Scientist: A phenylalanine sits among lysines and arginines on a helix of our target, an Lrp/AsnC family transcriptional regulator from a Candidatus Bathyarchaeota archaeon.

The target sequence is: MIEAYVLLRIKPGQDRSVFRKVKKLKRVTEMDTVYGEYDLLIKVQVETMEDLDSFIFDTVRAIKGVERSTTLITIEPPVEGKGR

The starting antibody Fv is: VH: QVQLVQSGAEVKKPGASVKVSCKASGYNIDEDYTSWVRQAPGQGIEWMGWIDPEDGDANYAQKVQGRVTMTTDRSTSTAYMDLRSLRSDDTAVYYCARDKEHFSRRSYFIEYLQVWGQGTTVTVSS VL: DVVMTQSPLSLPVTLGQPASISCRSSQSLRFNRSDTELNWFQQRPGQSPRRLIYKASDRASGVPDRFSGSGSGTDFTLKISRVEAEDVGFYYCMQTRYNPFTFGGGTKVEIK

Modelled complex:
């Protein structure tokens, strides 16, 4: 299981439409609005790096109104050895 | 002021279809998701699915997947739920409900089932 | 599917006294730092349900302040601080964190 945080910059006037679409995405497990260069922070859970790449390119960046995305992949803690 | 008014009671035979209407007033049907739920006699409440009126995308509970279609009509401010291949265990009161979006600069959430229709009794008997 | 377990199934109450209904989910309903996807509904005899609580603790518009919700994670409580005659009926919790959305089995509140 891979966990990642994705920051989204949204075209002015399309925030509500993007929020609606992102909220219903199964792989999105958390969603918060943020201040700054970006507008939305989402947490994503997928099984493989290939799934993550496909989800970002084919689903998230395909959403009308998403101008930009930056993906931060969380590092698994080495102490427990859990896959997430 | 905000209201959902549903079509009247229906009596159907097994194998038939039913289409329940849900007319919204006091808000624009296109602004919010609409959910459908049902309650069999003397039973709890079961969620059937929702529809996003913006793109027509619908999400159905697995139990009714393949037999249900949810639609909206912007011009009449009305949502519809069409259930096909009726069985006796589809006998229930069917409700539509508003899933109100709350959007602000600092938060986004959906108040699911904020306002309910009055219910439509569907009886399936041979 | 997320299983929602309510207790008690039947709750006889005395007018003017407090009442408490428990709801437990099979999975955590936390969506983010501030939002927990747990709802409470009231169904009076012969009526359609109405919302009482959303986000586990937020009172819906027009709901009297004698109703309050609390809890987090998997354990939730609906409280009525002083029961009135109009509070008779069924109460349902509902999770909206996971598809399909699921309801508890209901708690019948009746005046003894």
């Amino acid at each position: 299981m891979i966990e990642a945080y994705v920051l989204l910059r949204i075209k002015p006037g399309q925030d509500r439409s993007v929020f609606r679409k992102v909220k219903k995405l199964k792989r999105v497990t958390e969603m918060d609005t943020v201040y700054g260069e970006y507008d939305l922070l989402i947490k994503v859970q997928v099984e493989t790096m290939e799934d993550l790449d496909s989800f970002i390119f084919d689903t998230v960046r395909a959403i009308k109104g998403v101008e930009r995305s930056t993906t931060l992949i969380t590092i698994e803690p080495p102490v427990e050895g859990k896959g997430r | 002021q905000v209201q959902l008014v549903q079509s009247g009671a229906e009596v159907k035979k097994p194998g038939a279809s039913v289409k329940v209407s849900c007319k919204a007033s006091g808000y624009n049907i296109d602004e919010d998701y609409t959910s459908w739920v049902r309650q069999a006699p003397g039973q709890g409440i079961e969620w059937m699915g929702w529809i996003d009126p913006e793109d027509g995308d619908a999400n159905y509970a697995q139990k009714v997947q393949g037999r249900v279609t949810m639609t909206t009509d912007r011009s009449t401010s009305t949502a519809y739920m069409d259930l096909r291949s009726l069985r006796s265990d589809d006998t229930a009161v069917y409700y539509c409900a508003r899933d109100k979006e709350h959007f602000s600069r600092r938060s986004y959430f959906i108040e699911y089932l904020q306002v309910w229709g009055q219910g439509t009794t569907v009886t399936v008997s041979s | 599917d997320v299983v929602m377990t309510q207790s008690p199934l039947s709750l006889p109450v005395t007018l003017g006294q407090p009442a408490s209904i428990s709801c437990r989910s099979s999975q955590s309903l936390r969506f983010n730092r501030s939002d927990t996807e747990l709802n409470w509904f009231q169904q009076r005899p012969g009526q359609s349900p109405r919302r009482l609580i959303y986000k586990a603790s937020d009172r819906a518009s027009g709901v009297p302040d004698r109703f309050s919700g609390s809890g987090s994670g998997t354990d939730f409580t609906l409280k009525i601080s002083r029961v009135e005659a109009e509070d008779v009926g069924f109460y349902y919790c509902m999770q909206t964190r996971y598809n399909p959305f699921t309801f508890g089995g209901g708690t019948k509140v009746e005046i003894k």

Colleague: Every structure and binding change here is computed, not measured. Numbering runs sequentially along each chain. Binder residues are marked heavy or light; the rest are the target's.

Scientist: Heavy Phe103 rests against target Asp15, Arg16 and Phe19. Could you help me understand how heavy F103N affects recognition?

Colleague: Predicted recognition suffers greatly, and the pose becomes uncertain. A small amide probably cannot cover that patch as the ring does.

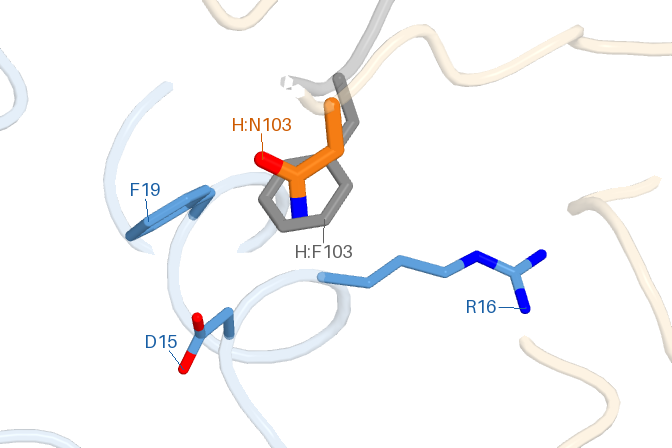
Heavy F103N beside Asp15, Arg16 and Phe19, with the old side chain gray, the new orange and target residues blue. In every panel, a dashed line is a polar contact in that particular model; only those that persist from model to model count as bonds in the text.

Scientist: Heavy Glu31 hydrogen-bonds through its backbone to Arg16 and Arg20. Would you expect heavy E31D to help engagement?

Colleague: No, modelled engagement seems unaffected. Aspartate only grazes those arginines, suggesting the bonds contribute little. The starting design remains the current lead.

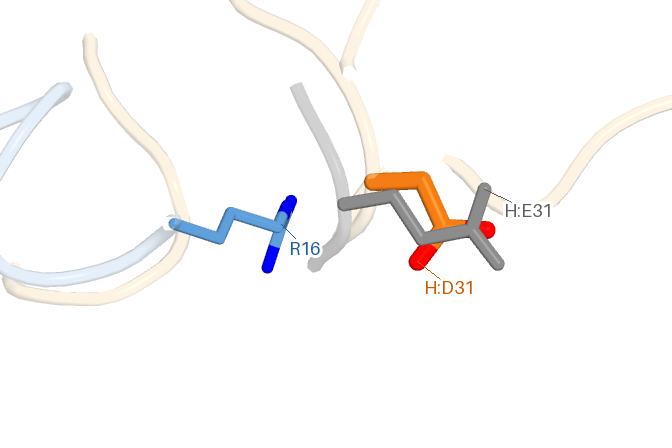
Heavy E31D beside target Arg16.

Scientist: Heavy Asp52 salt-bridges Arg20 and Arg24's neighbourhood aside, heavy Tyr108 lies against Phe19, Arg20, Lys23 and Met31; to be exact, the aspartate's partners are Arg20 and Lys24, position 24 being lysine. Would heavy D52E, F103Q and Y108L together leave it binding differently?

Colleague: Yes, far more weakly in the prediction, with no reliable pose. Losing both rings may explain it, but the replacements aren't separated.

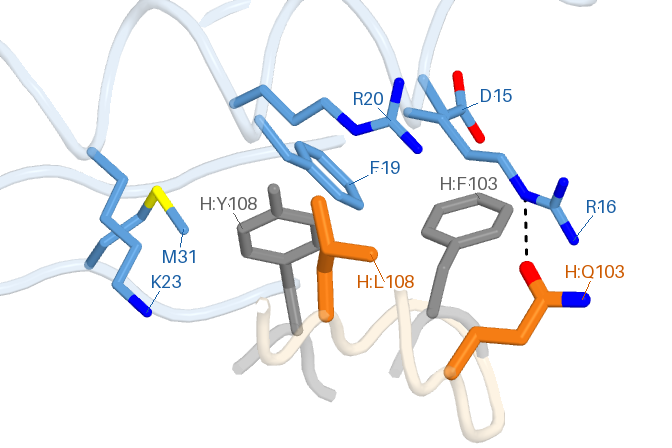
Heavy Y108L and F103Q around target Arg16, Phe19 and Met31.

Scientist: Weaker or stronger: the binder with only heavy Y108E, replacing that ring against Phe19?

Colleague: Predicted weaker, with its placement unresolved. Despite the positive charges nearby, glutamate probably suits Phe19 and Met31 poorly.

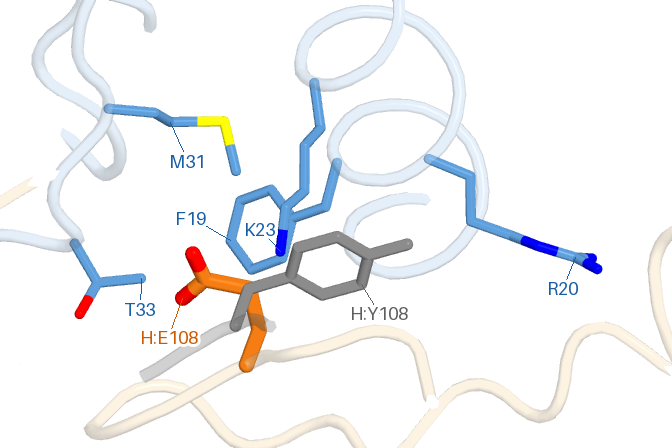
Heavy Y108E beside target Phe19, Arg20, Lys23 and Met31.

Scientist: Heavy Asp55 pairs with Lys24. Would heavy D55G make the binder better?

Colleague: Probably not; it looks worse in the model, and its contacts are unclear. Glycine removes the charge and may loosen the loop.

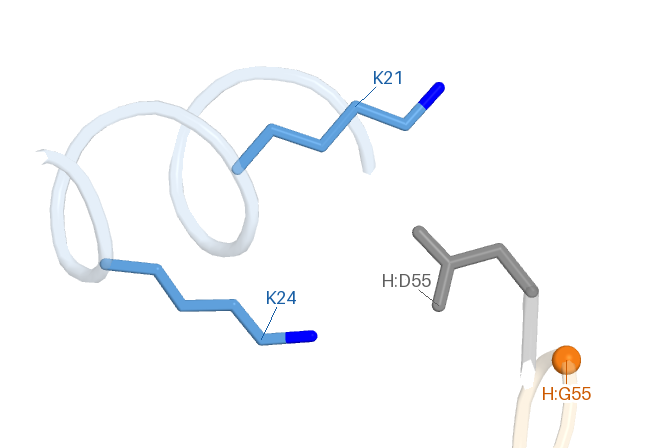
Heavy D55G near target Lys21 and Lys24.

Scientist: I wonder how heavy F103H with Y108V, replacing both rings that meet Phe19, affects recognition.

Colleague: Computed recognition suffers badly, and no dependable pose emerges. Polar histidine and short valine presumably offer too little hydrophobic surface between them.

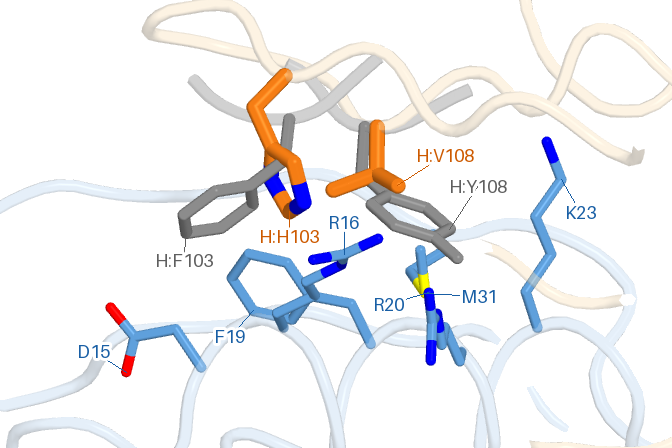
Heavy Y108V and F103H around target Arg16, Phe19 and Met31.

Scientist: Heavy Tyr112 just brushes Lys23. Would you expect heavy Y112P to help engagement?

Colleague: No, predicted engagement seems unaffected. Proline makes no lasting contact, but there was apparently little to lose. The tyrosine stays.

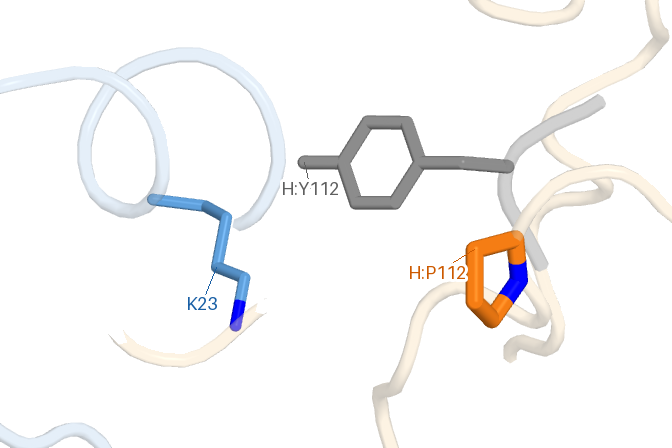
Heavy Y112P near target Lys23.

Scientist: Light Phe31 leans on Glu30 and Met31, and heavy Tyr108 also meets Met31. Would heavy Y108F with light F31R bind any differently from the current lead?

Colleague: Yes, more weakly by prediction, with an uncertain pose. The missing hydroxyl, the lost light-chain ring, or both could be responsible.

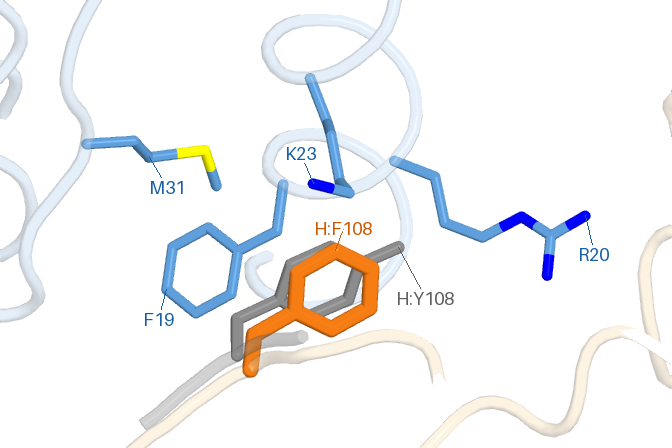
Heavy Y108F beside target Phe19, Arg20, Lys23 and Met31.

Scientist: Weaker or stronger: heavy D52Y with Y108G, replacing an acid and a ring that both contact Arg20?

Colleague: Predicted much weaker. The contacts are unresolved, but losing salt bridges and aromatic packing together is a plausible cause.

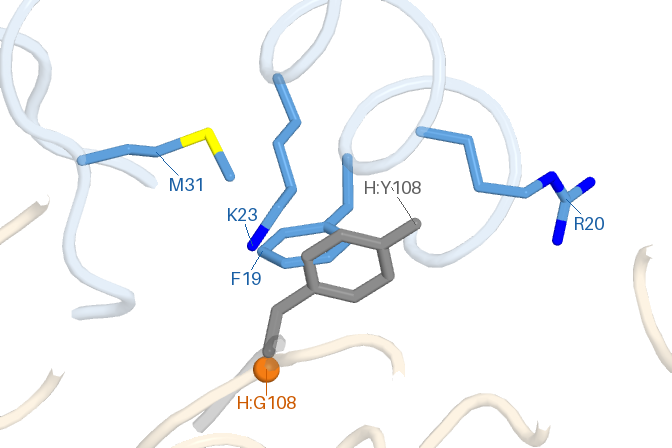
Heavy Y108G beside target Phe19, Arg20, Lys23 and Met31.

Scientist: Heavy Tyr33 rests on Arg20 and Lys24, while light Asn99 has no consistent partner. Would heavy Y33D with light N99D make the binder better?

Colleague: Probably, yes; the prediction improves, making this variant the current lead. Heavy Asp33 salt-bridges Arg20 and Lys24, and light Asp99 pairs with Lys26. Heavy Asp55 switches from Lys24 to Lys21, and heavy Asp57 releases Lys24. Better charge matching likely helps, though neither replacement can take sole credit.

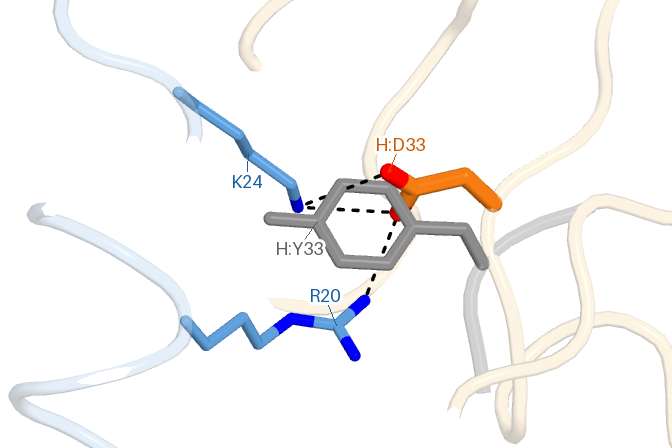
Heavy Y33D beside target Arg20 and Lys24.

Scientist: Now heavy Glu31 skims Arg16 and Arg20, light Phe31 contacts Lys23 and Thr29 through Met31, and light Tyr98 has no steady partner. Could you explain how heavy E31G with light F31L and Y98H affects recognition?

Colleague: Modelled recognition improves, and all three carry forward. Heavy Gly31's backbone hydrogen-bonds to Arg20, while light His98 stays unengaged. Light Leu31 touches Lys23 and bonds backbone to backbone with Met31, perhaps fitting that strand better, though its effect isn't isolated. Heavy Tyr112 gains a hydrogen bond to Lys23 and light Arg30 a salt bridge to Glu30, but light Arg97 now lies near the similarly charged Lys23.

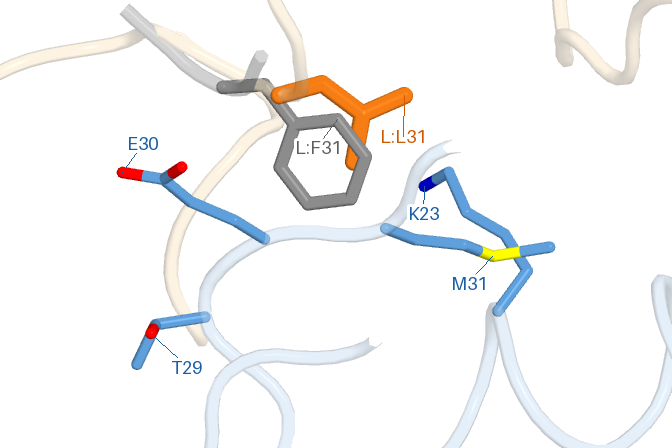
Light F31L beside target Lys23, Thr29, Glu30 and Met31.

Scientist: Would you expect heavy D33E, lengthening the acid paired with Arg20 and Lys24, to help engagement?

Colleague: No, it is expected to hinder engagement severely. Glutamate hardly contacts either residue. Heavy Glu54 and Asp55 pick up those partners, but light Leu31 and Asn32 lose their bonds to Met31. The extra methylene may shift the whole interface.

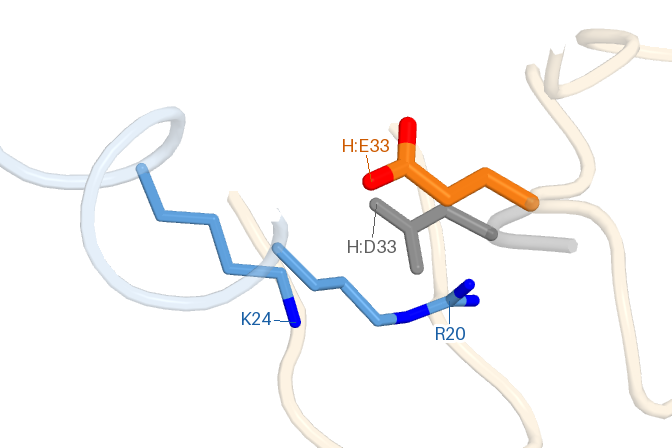
Heavy D33E beside target Arg20 and Lys24.

Scientist: Heavy Tyr112 and light Leu31 contact Lys23, and light Arg97 bonds to the backbone of Val28 and Thr29. Would heavy Y112H with light L31F and R97K bind any differently?

Colleague: No, essentially no differently as modelled, so the current lead stands. Histidine loses Lys23, phenylalanine trades the Met31 bond for broader packing, and lysine keeps the Thr29 bond. These changes may offset one another.

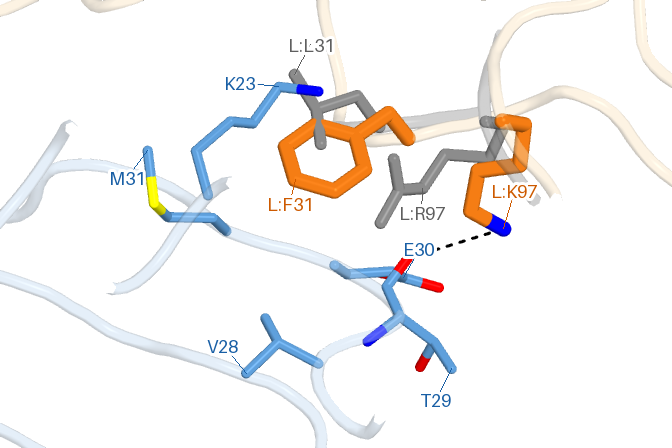
Light L31F and R97K near target Lys23 and Val28 through Met31.

Scientist: Weaker or stronger: heavy F103W with light L31I, changing the ring on Phe19 and the leucine bonded to Met31?

Colleague: Predicted weaker. Tryptophan keeps only Arg16, and isoleucine scarcely reaches the strand. Heavy Tyr112's bond to Lys23 and light Arg97's to Val28 also disappear. Tryptophan's bulk or isoleucine's branching may spoil the fit.

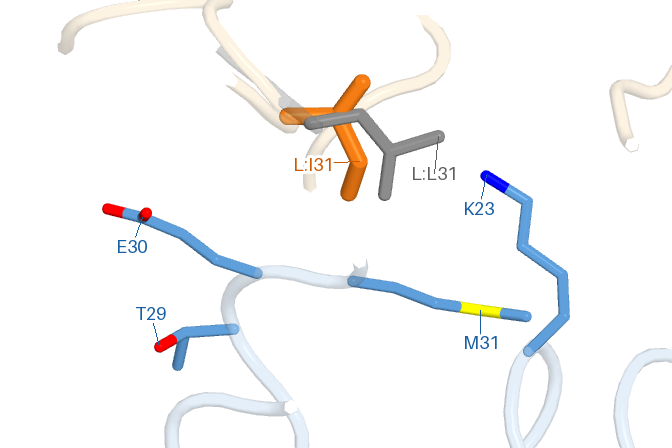
Light L31I beside target Lys23, Thr29, Glu30 and Met31.

Scientist: Would light R97L, replacing the arginine that bonds to Val28 and Thr29 near Lys23, make the binder better?

Colleague: Probably, yes; it is predicted better and becomes the current lead. Leucine merely grazes Thr29, but light Leu31 gains packing against Glu30 and Met31. Relieving repulsion with Lys23 plausibly outweighs the lost hydrogen bonds.

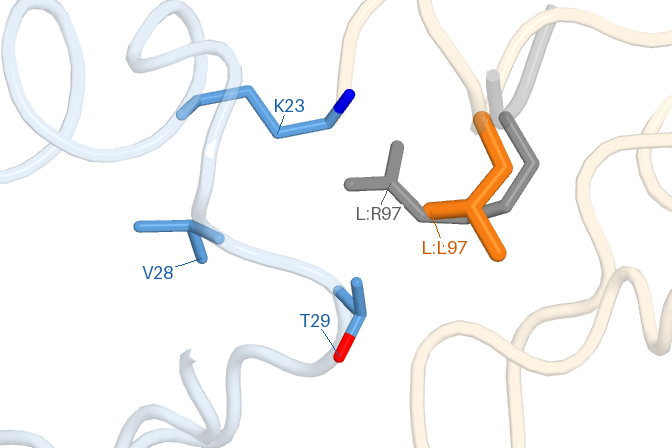
Light R97L near target Lys23, Val28 and Thr29.

Scientist: Heavy Glu101 salt-bridges Arg16 and Arg20, heavy Tyr108 still covers Phe19, and light Asn32 bonds to Met31 and touches Asp32. I wonder how heavy E101P and Y108G with light N32D affect recognition.

Colleague: Predicted recognition suffers greatly, leaving no trustworthy pose. Lost charge pairing, lost packing and an acid beside target Asp32 could all contribute.

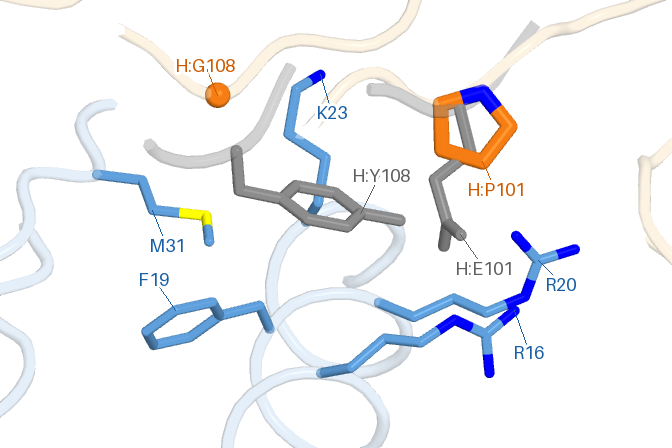
Heavy Y108G and E101P laid onto the earlier pose, near target Arg16, Phe19 and Arg20.

Scientist: Heavy Gly31's backbone bonds to Arg20. Would you expect heavy G31A to help engagement, alongside heavy Y108N and light N32V at those Met31 contacts?

Colleague: No, the combination is expected to hinder it sharply. The geometry is uncertain, but asparagine probably cannot replace the ring, and valine's side chain cannot hydrogen-bond.

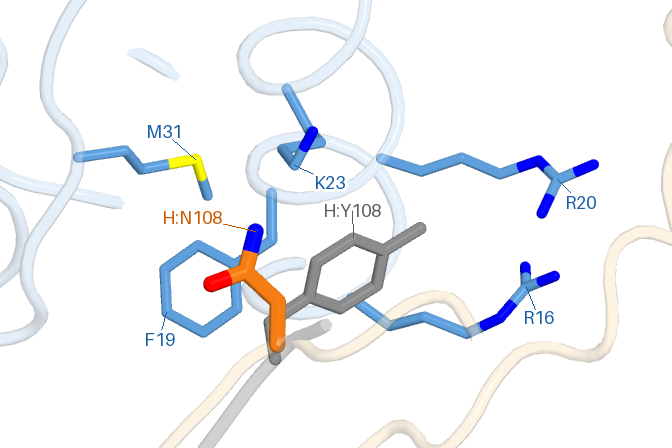
Heavy Y108N laid onto the earlier pose, near target Phe19, Arg20, Lys23 and Met31.

Scientist: Heavy Glu54 now pairs with Arg16. Would heavy E54Q, with heavy Y108D and light N32Y at the same Met31 contacts, leave it binding differently?

Colleague: Yes, far more weakly by prediction, without a settled pose. A neutralised acid, a missing ring and crowding at the strand are possible causes.

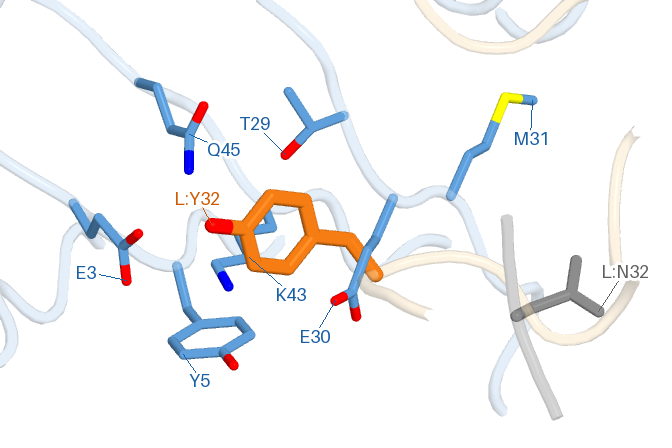
Light N32Y laid onto the earlier pose, near target Thr29, Glu30 and Met31.

Scientist: Which design comes out best overall?

Colleague: The one carrying heavy E31G and Y33D with light F31L, R97L, Y98H and N99D. It is predicted to be far better than the start, with a confidently modelled interface.

Its sequence is: VH: QVQLVQSGAEVKKPGASVKVSCKASGYNIDGDDTSWVRQAPGQGIEWMGWIDPEDGDANYAQKVQGRVTMTTDRSTSTAYMDLRSLRSDDTAVYYCARDKEHFSRRSYFIEYLQVWGQGTTVTVSS VL: DVVMTQSPLSLPVTLGQPASISCRSSQSLRLNRSDTELNWFQQRPGQSPRRLIYKASDRASGVPDRFSGSGSGTDFTLKISRVEAEDVGFYYCMQTLHDPFTFGGGTKVEIK

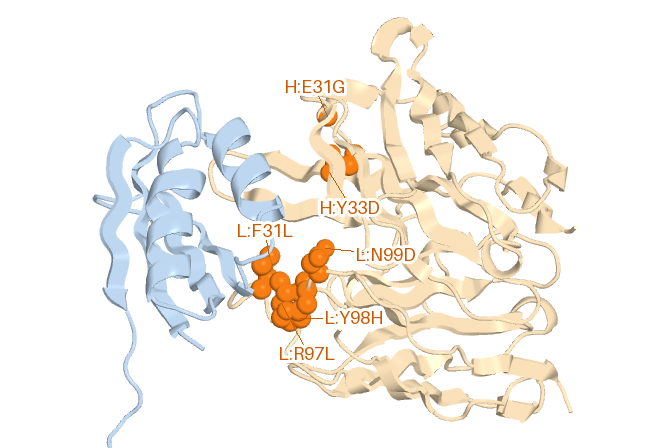
The final complex, with the target pale blue, the binder pale orange and side chains that differ from the start as orange spheres.

Scientist: So what does this target want from a binder?

Colleague: The predictions favor aromatic packing around target Phe19, supplied by heavy Phe103 and Tyr108, with acids meeting the surrounding positive charges. Heavy Asp33 and Asp52 pair with Arg20 and Lys24, heavy Glu54 and Glu101 with Arg16, and heavy Asp55 with Lys21. Light Glu37 meets Lys23, and light Asp99 meets Lys26. Along the strand, light Leu31 and Asn32 hold Met31's backbone, though their replacements appear only in combinations.

They also favor uncharged leucine over arginine at light 97, near Lys23. They argue against swapping either central ring for a small or polar side chain, removing the acid at heavy 55, or lengthening the one at heavy 33, where fit seems to matter along with charge.